# Editing a minibinder against precorrin-2 C(20)-methyltransferase

The target is precorrin-2 C(20)-methyltransferase from Desulfovibrio.

Target sequence: MNYGTLYGIGAGPGDPELLTLKAVRILGQVDRIYAARSSKNAHSSSHAIAEPHLKDGVEVSLLPFPMTRDKEALTQAWEDNARTILTDLRQGLNVAFLTLGDPMTYSTFGYLKKTLATIDPNAPVEIVPGVTAFAASAAASGFVLAEEEEHLAVVSGAKGGDHVKKAAEYADSLVVLKAYKQFEEIRSALDQTGFSRDAIVVENCGHPQQRISRDMTEITERPGYFTLILSRKAQGT

Starting minibinder: DEEEAEEFFDELFRDLEEQLMLIVIVFYVNRRNAGNDPEAQQKAERNFLKSLAKLFQSKAQEIAEFLEEQQ

Modelled complex:
Amino acid sequence: MNYGTLYGIGAGPGDPELLTLKAVRILGQVDRIYAARSSKNAHSSSHAIAEPHLKDGVEVSLLPFPMTRDKEALTQAWEDNARTILTDLRQGLNVAFLTLGDPMTYSTFGYLKKTLATIDPNAPVEIVPGVTAFAASAAASGFVLAEEEEHLAVVSGAKGGDHVKKAAEYADSLVVLKAYKQFEEIRSALDQTGFSRDAIVVENCGHPQQRISRDMTEITERPGYFTLILSRKAQGT
Amino acid sequence: DEEEAEEFFDELFRDLEEQLMLIVIVFYVNRRNAGNDPEAQQKAERNFLKSLAKLFQSKAQEIAEFLEEQQ
Repeated sequence: MNYGTLYGIGAGPGDPELLTLKAVRILGQVDRIYAARSSKNAHSSSHAIAEPHLKDGVEVSLLPFPMTRDKEALTQAWEDNARTILTDLRQGLNVAFLTLGDPMTYSTFGYLKKTLATIDPNAPVEIVPGVTAFAASAAASGFVLAEEEEHLAVVSGAKGGDHVKKAAEYADSLVVLKAYKQFEEIRSALDQTGFSRDAIVVENCGHPQQRISRDMTEITERPGYFTLILSRKAQGT
Repeated sequence: DEEEAEEFFDELFRDLEEQLMLIVIVFYVNRRNAGNDPEAQQKAERNFLKSLAKLFQSKAQEIAEFLEEQQ
């Protein structure tokens, strides 16, 4: 029996006009669409629940992904997810794994792809790139990320400012992802490293609630869940 | 505890927002592909509502499981 194909599809930052033509075509052709569902509840027993679907108007099914540091639990969750998808592929179904942004950039698709290859290396996989949140944010704000010989660093702010401090040692331009929870620690790190003067905070890029703040001191409340910072090292006086 | 609860609800609502965005994107694609076909339009709308219902049911179950663990 011929396998169906797994498509890792980037949806871009949220604005449907930033979908690629290839993403739109393949999403209209697949038999099932999955997306990862995350949870801080390490004891959750939730499973991906997929019902038979018609190609017309395919619904989104959720694959559980526990947010835990327990590597055995994570491995098992992704093995379960991969087997759910593999069952579909072995029936000849074409399946999309849909993610915001780009599937090869800070996406759970990488875990799925690796796990599937371990279980069944013959399973066909295709990847459709998407516009990353930081590319869309740069465009919306007019912030030029990097030119000529400049070094661009993309770091996570989920754990505060430590990655900012490390990247500041060598980067000319920074993208700080997940800047909502540890915002004040990230701002402090940007101040200490000379990256705060021209920093731009972009909230909810590609959504109606998009907000661009060019002065970080104007942010007095916790920013939205989808917040990133674009910044550049200050040049001489 | 209070810190554990804050982390749980932060991630729960962050994930809810992400999944809503993906469901809306799929609806956009399905509705675009339906064109002027009333039957295909209705199917796109039903599947959108089914996806929303499943998402909210999933989140409600996560909350119920979390509250049970706090006992």

All structures and binding changes here are computed predictions, not laboratory measurements.

## Along the two binder helices

The first variant combines Y28L, S58V and E69D. Binder Y28 rests on target P16, S58 hydrogen-bonds to target R37, and E69 lies against target H43. Together the edits are expected to make little difference, so the starting design remains the current lead. L28 still meets P16, and V58 stays against R37 without the hydrogen bond, suggesting that neither the ring nor the hydroxyl is essential. D69 only grazes target N41.

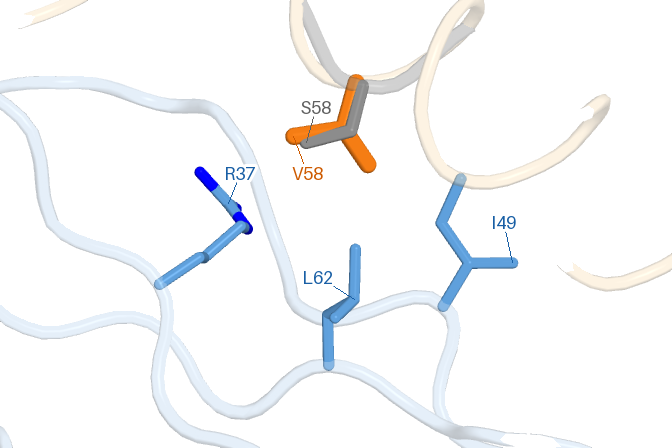
S58V beside target R37, I49 and L62, with the old side chain gray, the new one orange and target residues blue. These views use one predicted model apiece and draw its polar contacts as dashes; the text follows the consensus of the predictions, so the two can differ.

Next come D10T, R14Y and L55W. Binder D10 forms a salt bridge with target R222, R14 reaches target S38, Y225 and F226, and L55 touches target L62. This set is expected to hurt badly and is dropped. The binder cannot be placed reliably, so the lost charges and the added bulk are both possible causes.

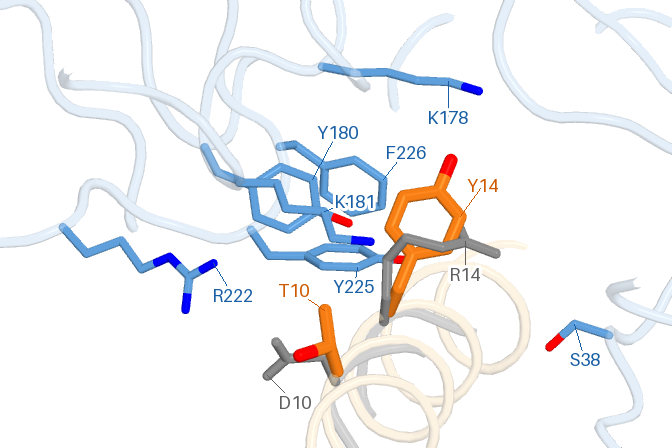
R14Y and D10T near target S38, K181, R222, Y225 and F226.

D15N, I25Y and S51W alter three more contacts. Binder D15 hydrogen-bonds to target S38, I25 nestles among target A11, G14 and L19, and S51 bonds to the backbone of target V60. The variant is expected to hurt severely and is discarded, with no dependable bound structure. Large rings may not fit so close to the target's backbone, though D15N could also contribute.

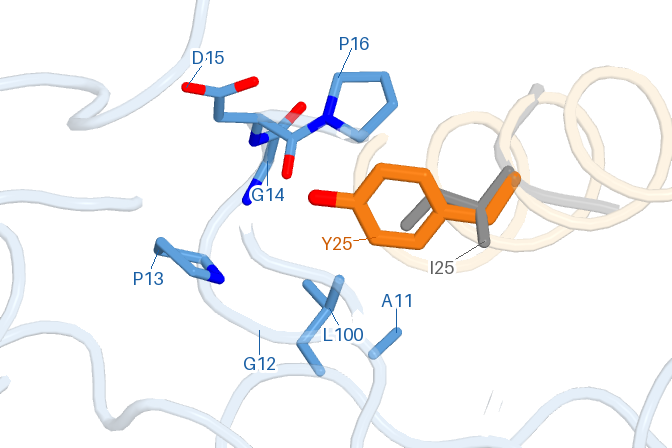
I25Y beside target A11, the G12–P16 loop and L100.

## The target's R37–S44 stretch and the central patch

M21T, E62D and E65D each shorten a side chain. Binder M21 contacts target L100, H207 and F226, E62 pairs with target R37 and bonds to S39, and E65 bonds to target S44. The combination is expected to help, and all three edits enter the current lead. T21 keeps L100 and H207. D62 retains the salt bridge and adds a hydrogen bond to the backbone of target K40, while D65 touches K40 and bonds to target N41. Shorter acids may suit this loop, but no edit is tested alone.

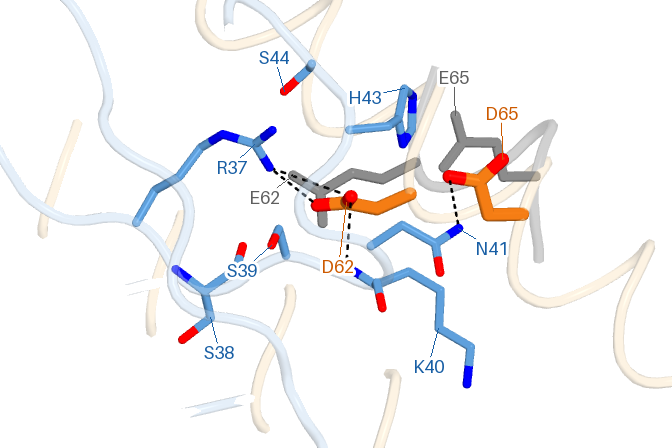
E62D and E65D along target R37–N41, H43 and S44.

The following variant carries D10N, R14A and L22R. Binder D10 now bridges target K181 and R222, R14 leans on target Y225, and L22 sits against target L98, T99 and L100. These edits are expected to hurt considerably and are left behind. N10 loses both salt bridges, A14 still touches Y225, and R22 lies among target A35, L98 and L100. Putting a charge in that nonpolar patch is a likely cost, as is neutralizing position 10.

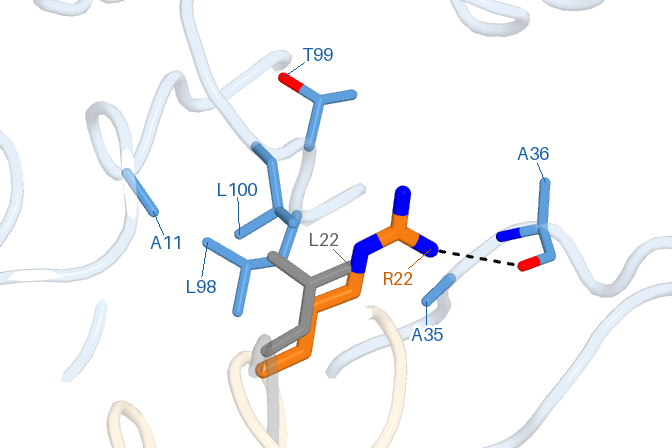
L22R among target A11, A35, A36 and L98–L100.

In the variant with N33E, K54R and D65E, the outgoing binder N33 skims target V24 and G28, K54 pairs with target E59, and D65 contacts target K40 and N41. It is expected neither to help nor to hurt, and is not adopted. E33 meets G28, R54 preserves the salt bridge, and E65 mostly withdraws from the loop. Binder D62 also loses its bond to the K40 backbone, so those particular loop contacts may not fully explain the earlier gain.

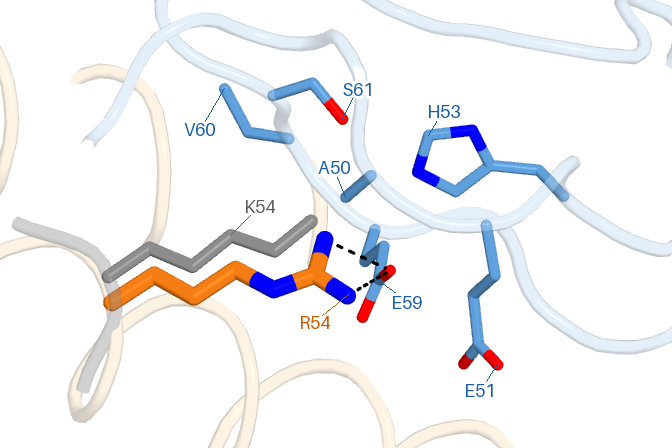
K54R near target E59, V60 and S61.

E11R reverses the charge of a binder residue that hydrogen-bonds to target S38 and touches M67. This single edit is expected to hurt, so E11 stays. R11 reaches both target residues but loses the hydrogen bond. An acid probably suits this spot because it can accept a bond from serine and complement the nearby target R37 and K40.

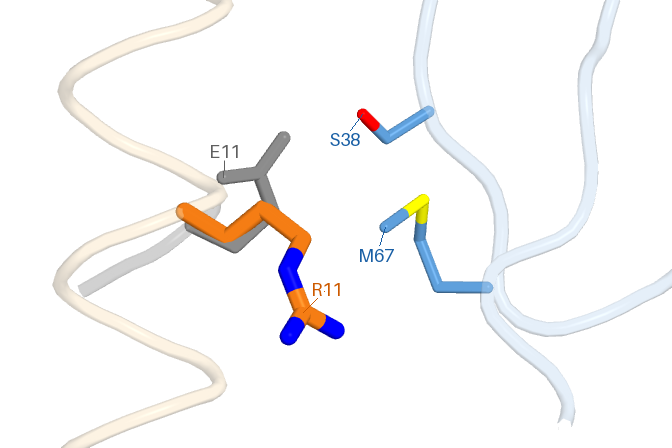
E11R beside target S38 and M67.

## The target's F226 region and strands

E17R and E69Q remove two acids. Binder E17 lies across target Y225 and F226, and E69 now forms a salt bridge with target K40. The pair is expected to hurt and is set aside. R17 keeps F226 and bonds to target N204 but leaves Y225, and Q69 has no lasting contact. The salt bridge from binder D10 to target R222 also disappears. As with E11R, a more positive binder may be a poorer match for the target's basic residues.

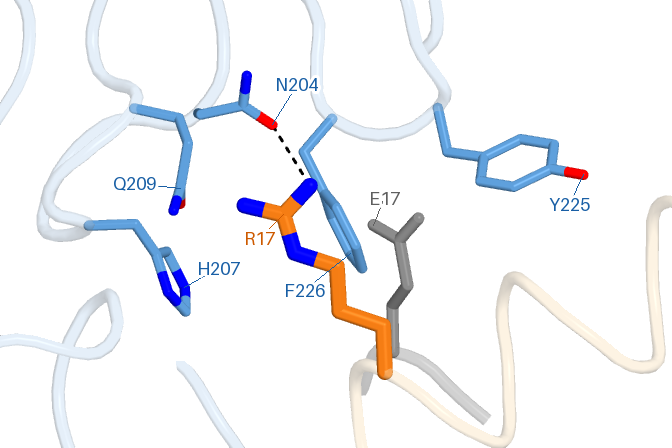
E17R among target N204, H207, Q209, Y225 and F226.

L22K and I23A change neighbouring binder residues, one against target L98–L100 and the other against target V60. They are expected to hurt greatly and are not kept. No reliable binding arrangement emerges. Both variants with a positive charge at position 22 fare badly, which suggests a need for a nonpolar residue, although each includes other edits.

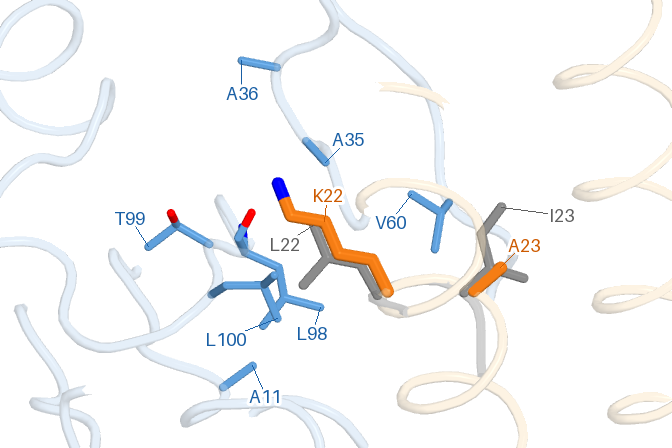
L22K and I23A, laid onto the earlier design's pose, near target A35, V60 and L98–L100.

Another pair is N47S and D65L. Binder N47 bonds to the backbone of target G57 and touches V58 and E59, while D65 contacts target K40 and N41. Binding is expected to stay much the same, and the current lead stands. S47 bonds to the backbone of target D56 and G57, and L65 rests on N41. Position 65 apparently does not require an acid.

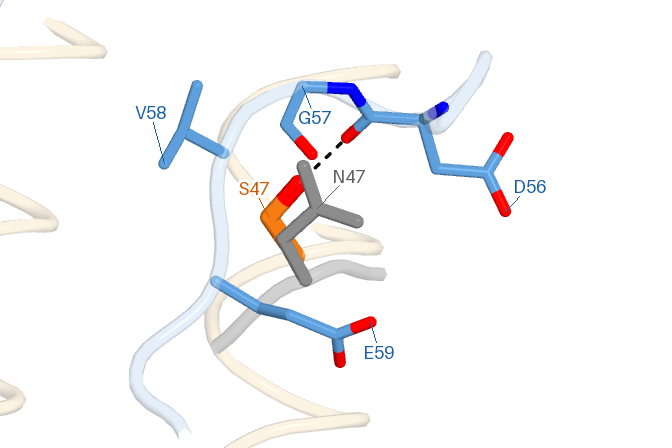
N47S beside target D56–E59.

V26M and K54N replace a binder valine lying on target I33 and V60 and the lysine paired with target E59. The expected effect is about neutral, so neither is carried forward. M26 additionally reaches target L27 and L98, but binder I23 loses V60 and L22 loses T99. N54 gives up the salt bridge. Either that bridge matters little or the methionine compensates for it.

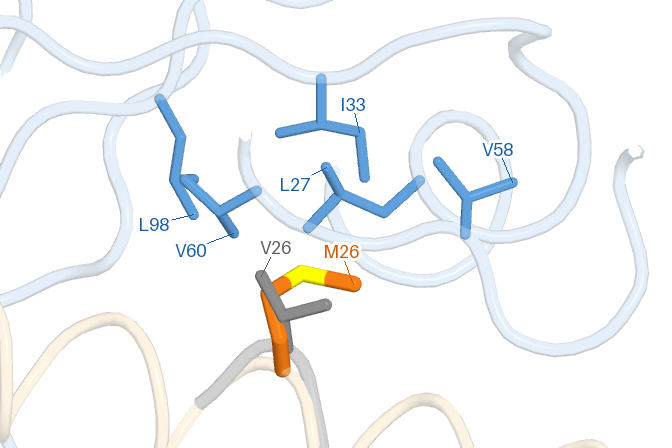
V26M among target L27, I33, V58, V60 and L98.

## Around target K40 and L62

E7V, F8D and D65E come together. Binder E7 brushes target R69 and K181, F8 lies against target K40 and M67, and D65 contacts target K40 and N41. The set is expected to hurt heavily and is dropped, with the binder's placement left uncertain. Since D65E also appears in a neutral variant, suspicion falls on the other two, especially the exchange of a phenyl ring for a charge.

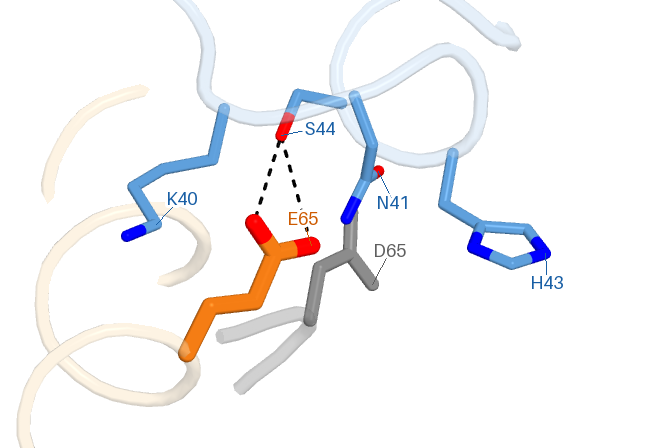
D65E near target K40, N41, H43 and S44.

Q19N removes one methylene from a binder residue that bonds to the backbone of target A36 and touches R37 and L62. On its own, it is expected to help, and it joins the current lead. N19 keeps only the L62 contact, and binder E69 loses contact with target K40. The contacts do not explain the gain, though a shorter amide may simply fit more easily.

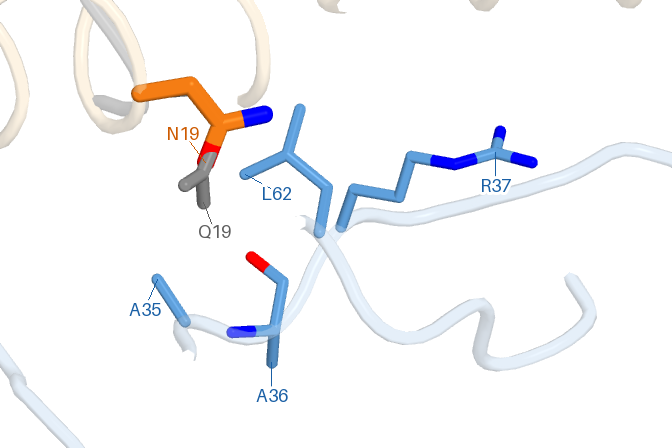
Q19N beside target A35, A36, R37 and L62.

K43R and S58L follow. Binder K43 only just reaches target D56, and S58 lies against target R37. The two are expected to help, and both are retained. R43 settles against D56, and L58 spans R37 and target L62. Binder R46 also gains a salt bridge with D56, and F66 meets target K40. Leucine may cover nonpolar surface beyond the reach of serine or the earlier valine, but K43R could share the credit.

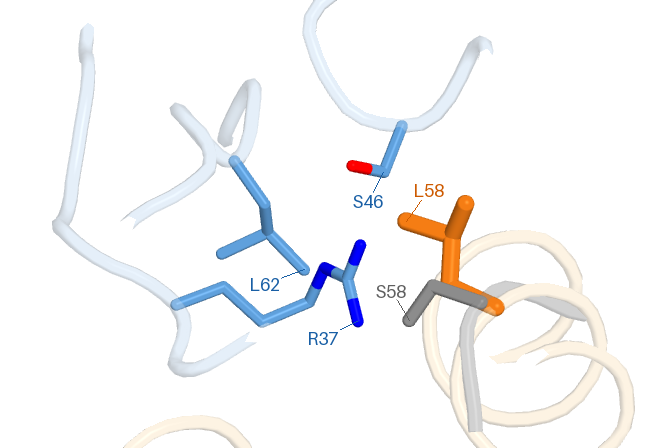
S58L beside target R37, S46 and L62.

## The target's G14 and D56 loops

The next edits are E7K, I25M and N30G. Binder E7 is at the fringe of target R69 and K181, I25 contacts target A11, G14 and L19, and N30 bonds to the backbone of target V58. No clear change is expected, and the current lead is kept. M25 preserves all three contacts, so a flexible chain seems to fit where tyrosine may not. K7 sits near the like-charged R69 and G30 loses its bond, apparently at little net cost.

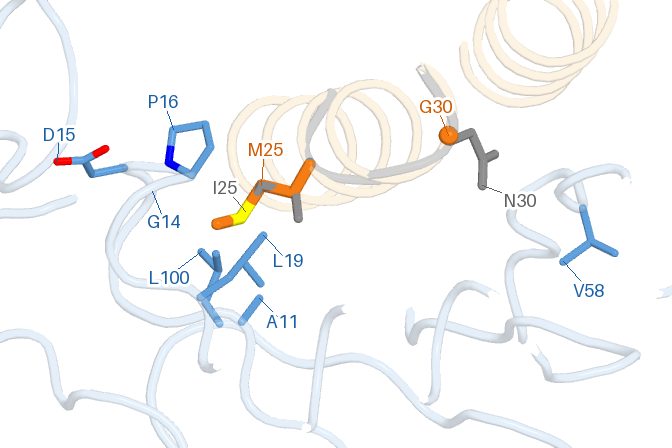
I25M and N30G with target A11, G14, L19 and V58.

N30Q, Q42A and N47A alter three amides. Binder N30 bonds to the backbone of target V58, Q42 has no persistent target contact, and N47 now bonds to the backbone of target D56 and touches V58 and E59. This combination is expected to help, and all three edits are adopted. Q30 keeps the V58 bond, and A42 stays off the target. A47 touches target G57 and makes a backbone-to-backbone bond with D56, while binder R46 gains a bond to the backbone of target K55. Alanine may let the helix sit closer and, like glutamine, favors a helix more than asparagine does. The individual contributions remain unresolved.

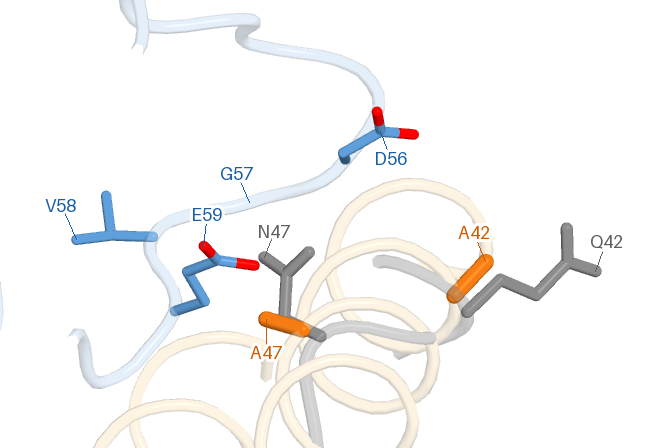
N47A and Q42A, with target D56–E59 shown.

## What this target wants from a binder

That last variant is the best overall. It carries Q19N, T21 in place of methionine, N30Q, Q42A, K43R, N47A, S58L, E62D and E65D. It has a confidently modelled interface and is predicted to bind far better than the starting design.

Final sequence: DEEEAEEFFDELFRDLEENLTLIVIVFYVQRRNAGNDPEAQARAERAFLKSLAKLFQLKAQDIADFLEEQQ

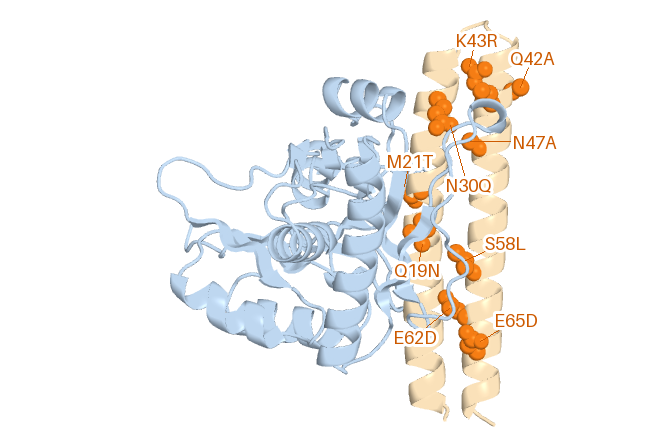
The final complex, with the target pale blue, the binder pale orange and side chains that differ from the start as orange spheres.

The predictions favor a nonpolar centre on the first helix: binder L22 against target L98–L100, I23 and V26 against target V60, and I25 beside the target's G14 loop. Methionine appears tolerated at 25 and 26. Binder F8 covers target K40 and M67, while L55 and L58 meet target L62.

Around that centre, they favor acids: binder D10 facing target K181 and R222, E11 and D15 at target S38, E17 by target Y225, and D62 at target R37. Asparagine is preferred to glutamine at 19. Small residues at 47 and 51 lie close to the target's backbone, with binder R43 and R46 by target K55 and D56. Binder positions 28, 54 and 65 look more permissive.

The predictions argue against a positive charge at binder positions 11, 17 or 22, removing the acid at 10, an acid at 8, and large aromatic rings at 25, 51 or 55. Only the warning at position 11 rests on a single edit, and the others are inferred from combinations.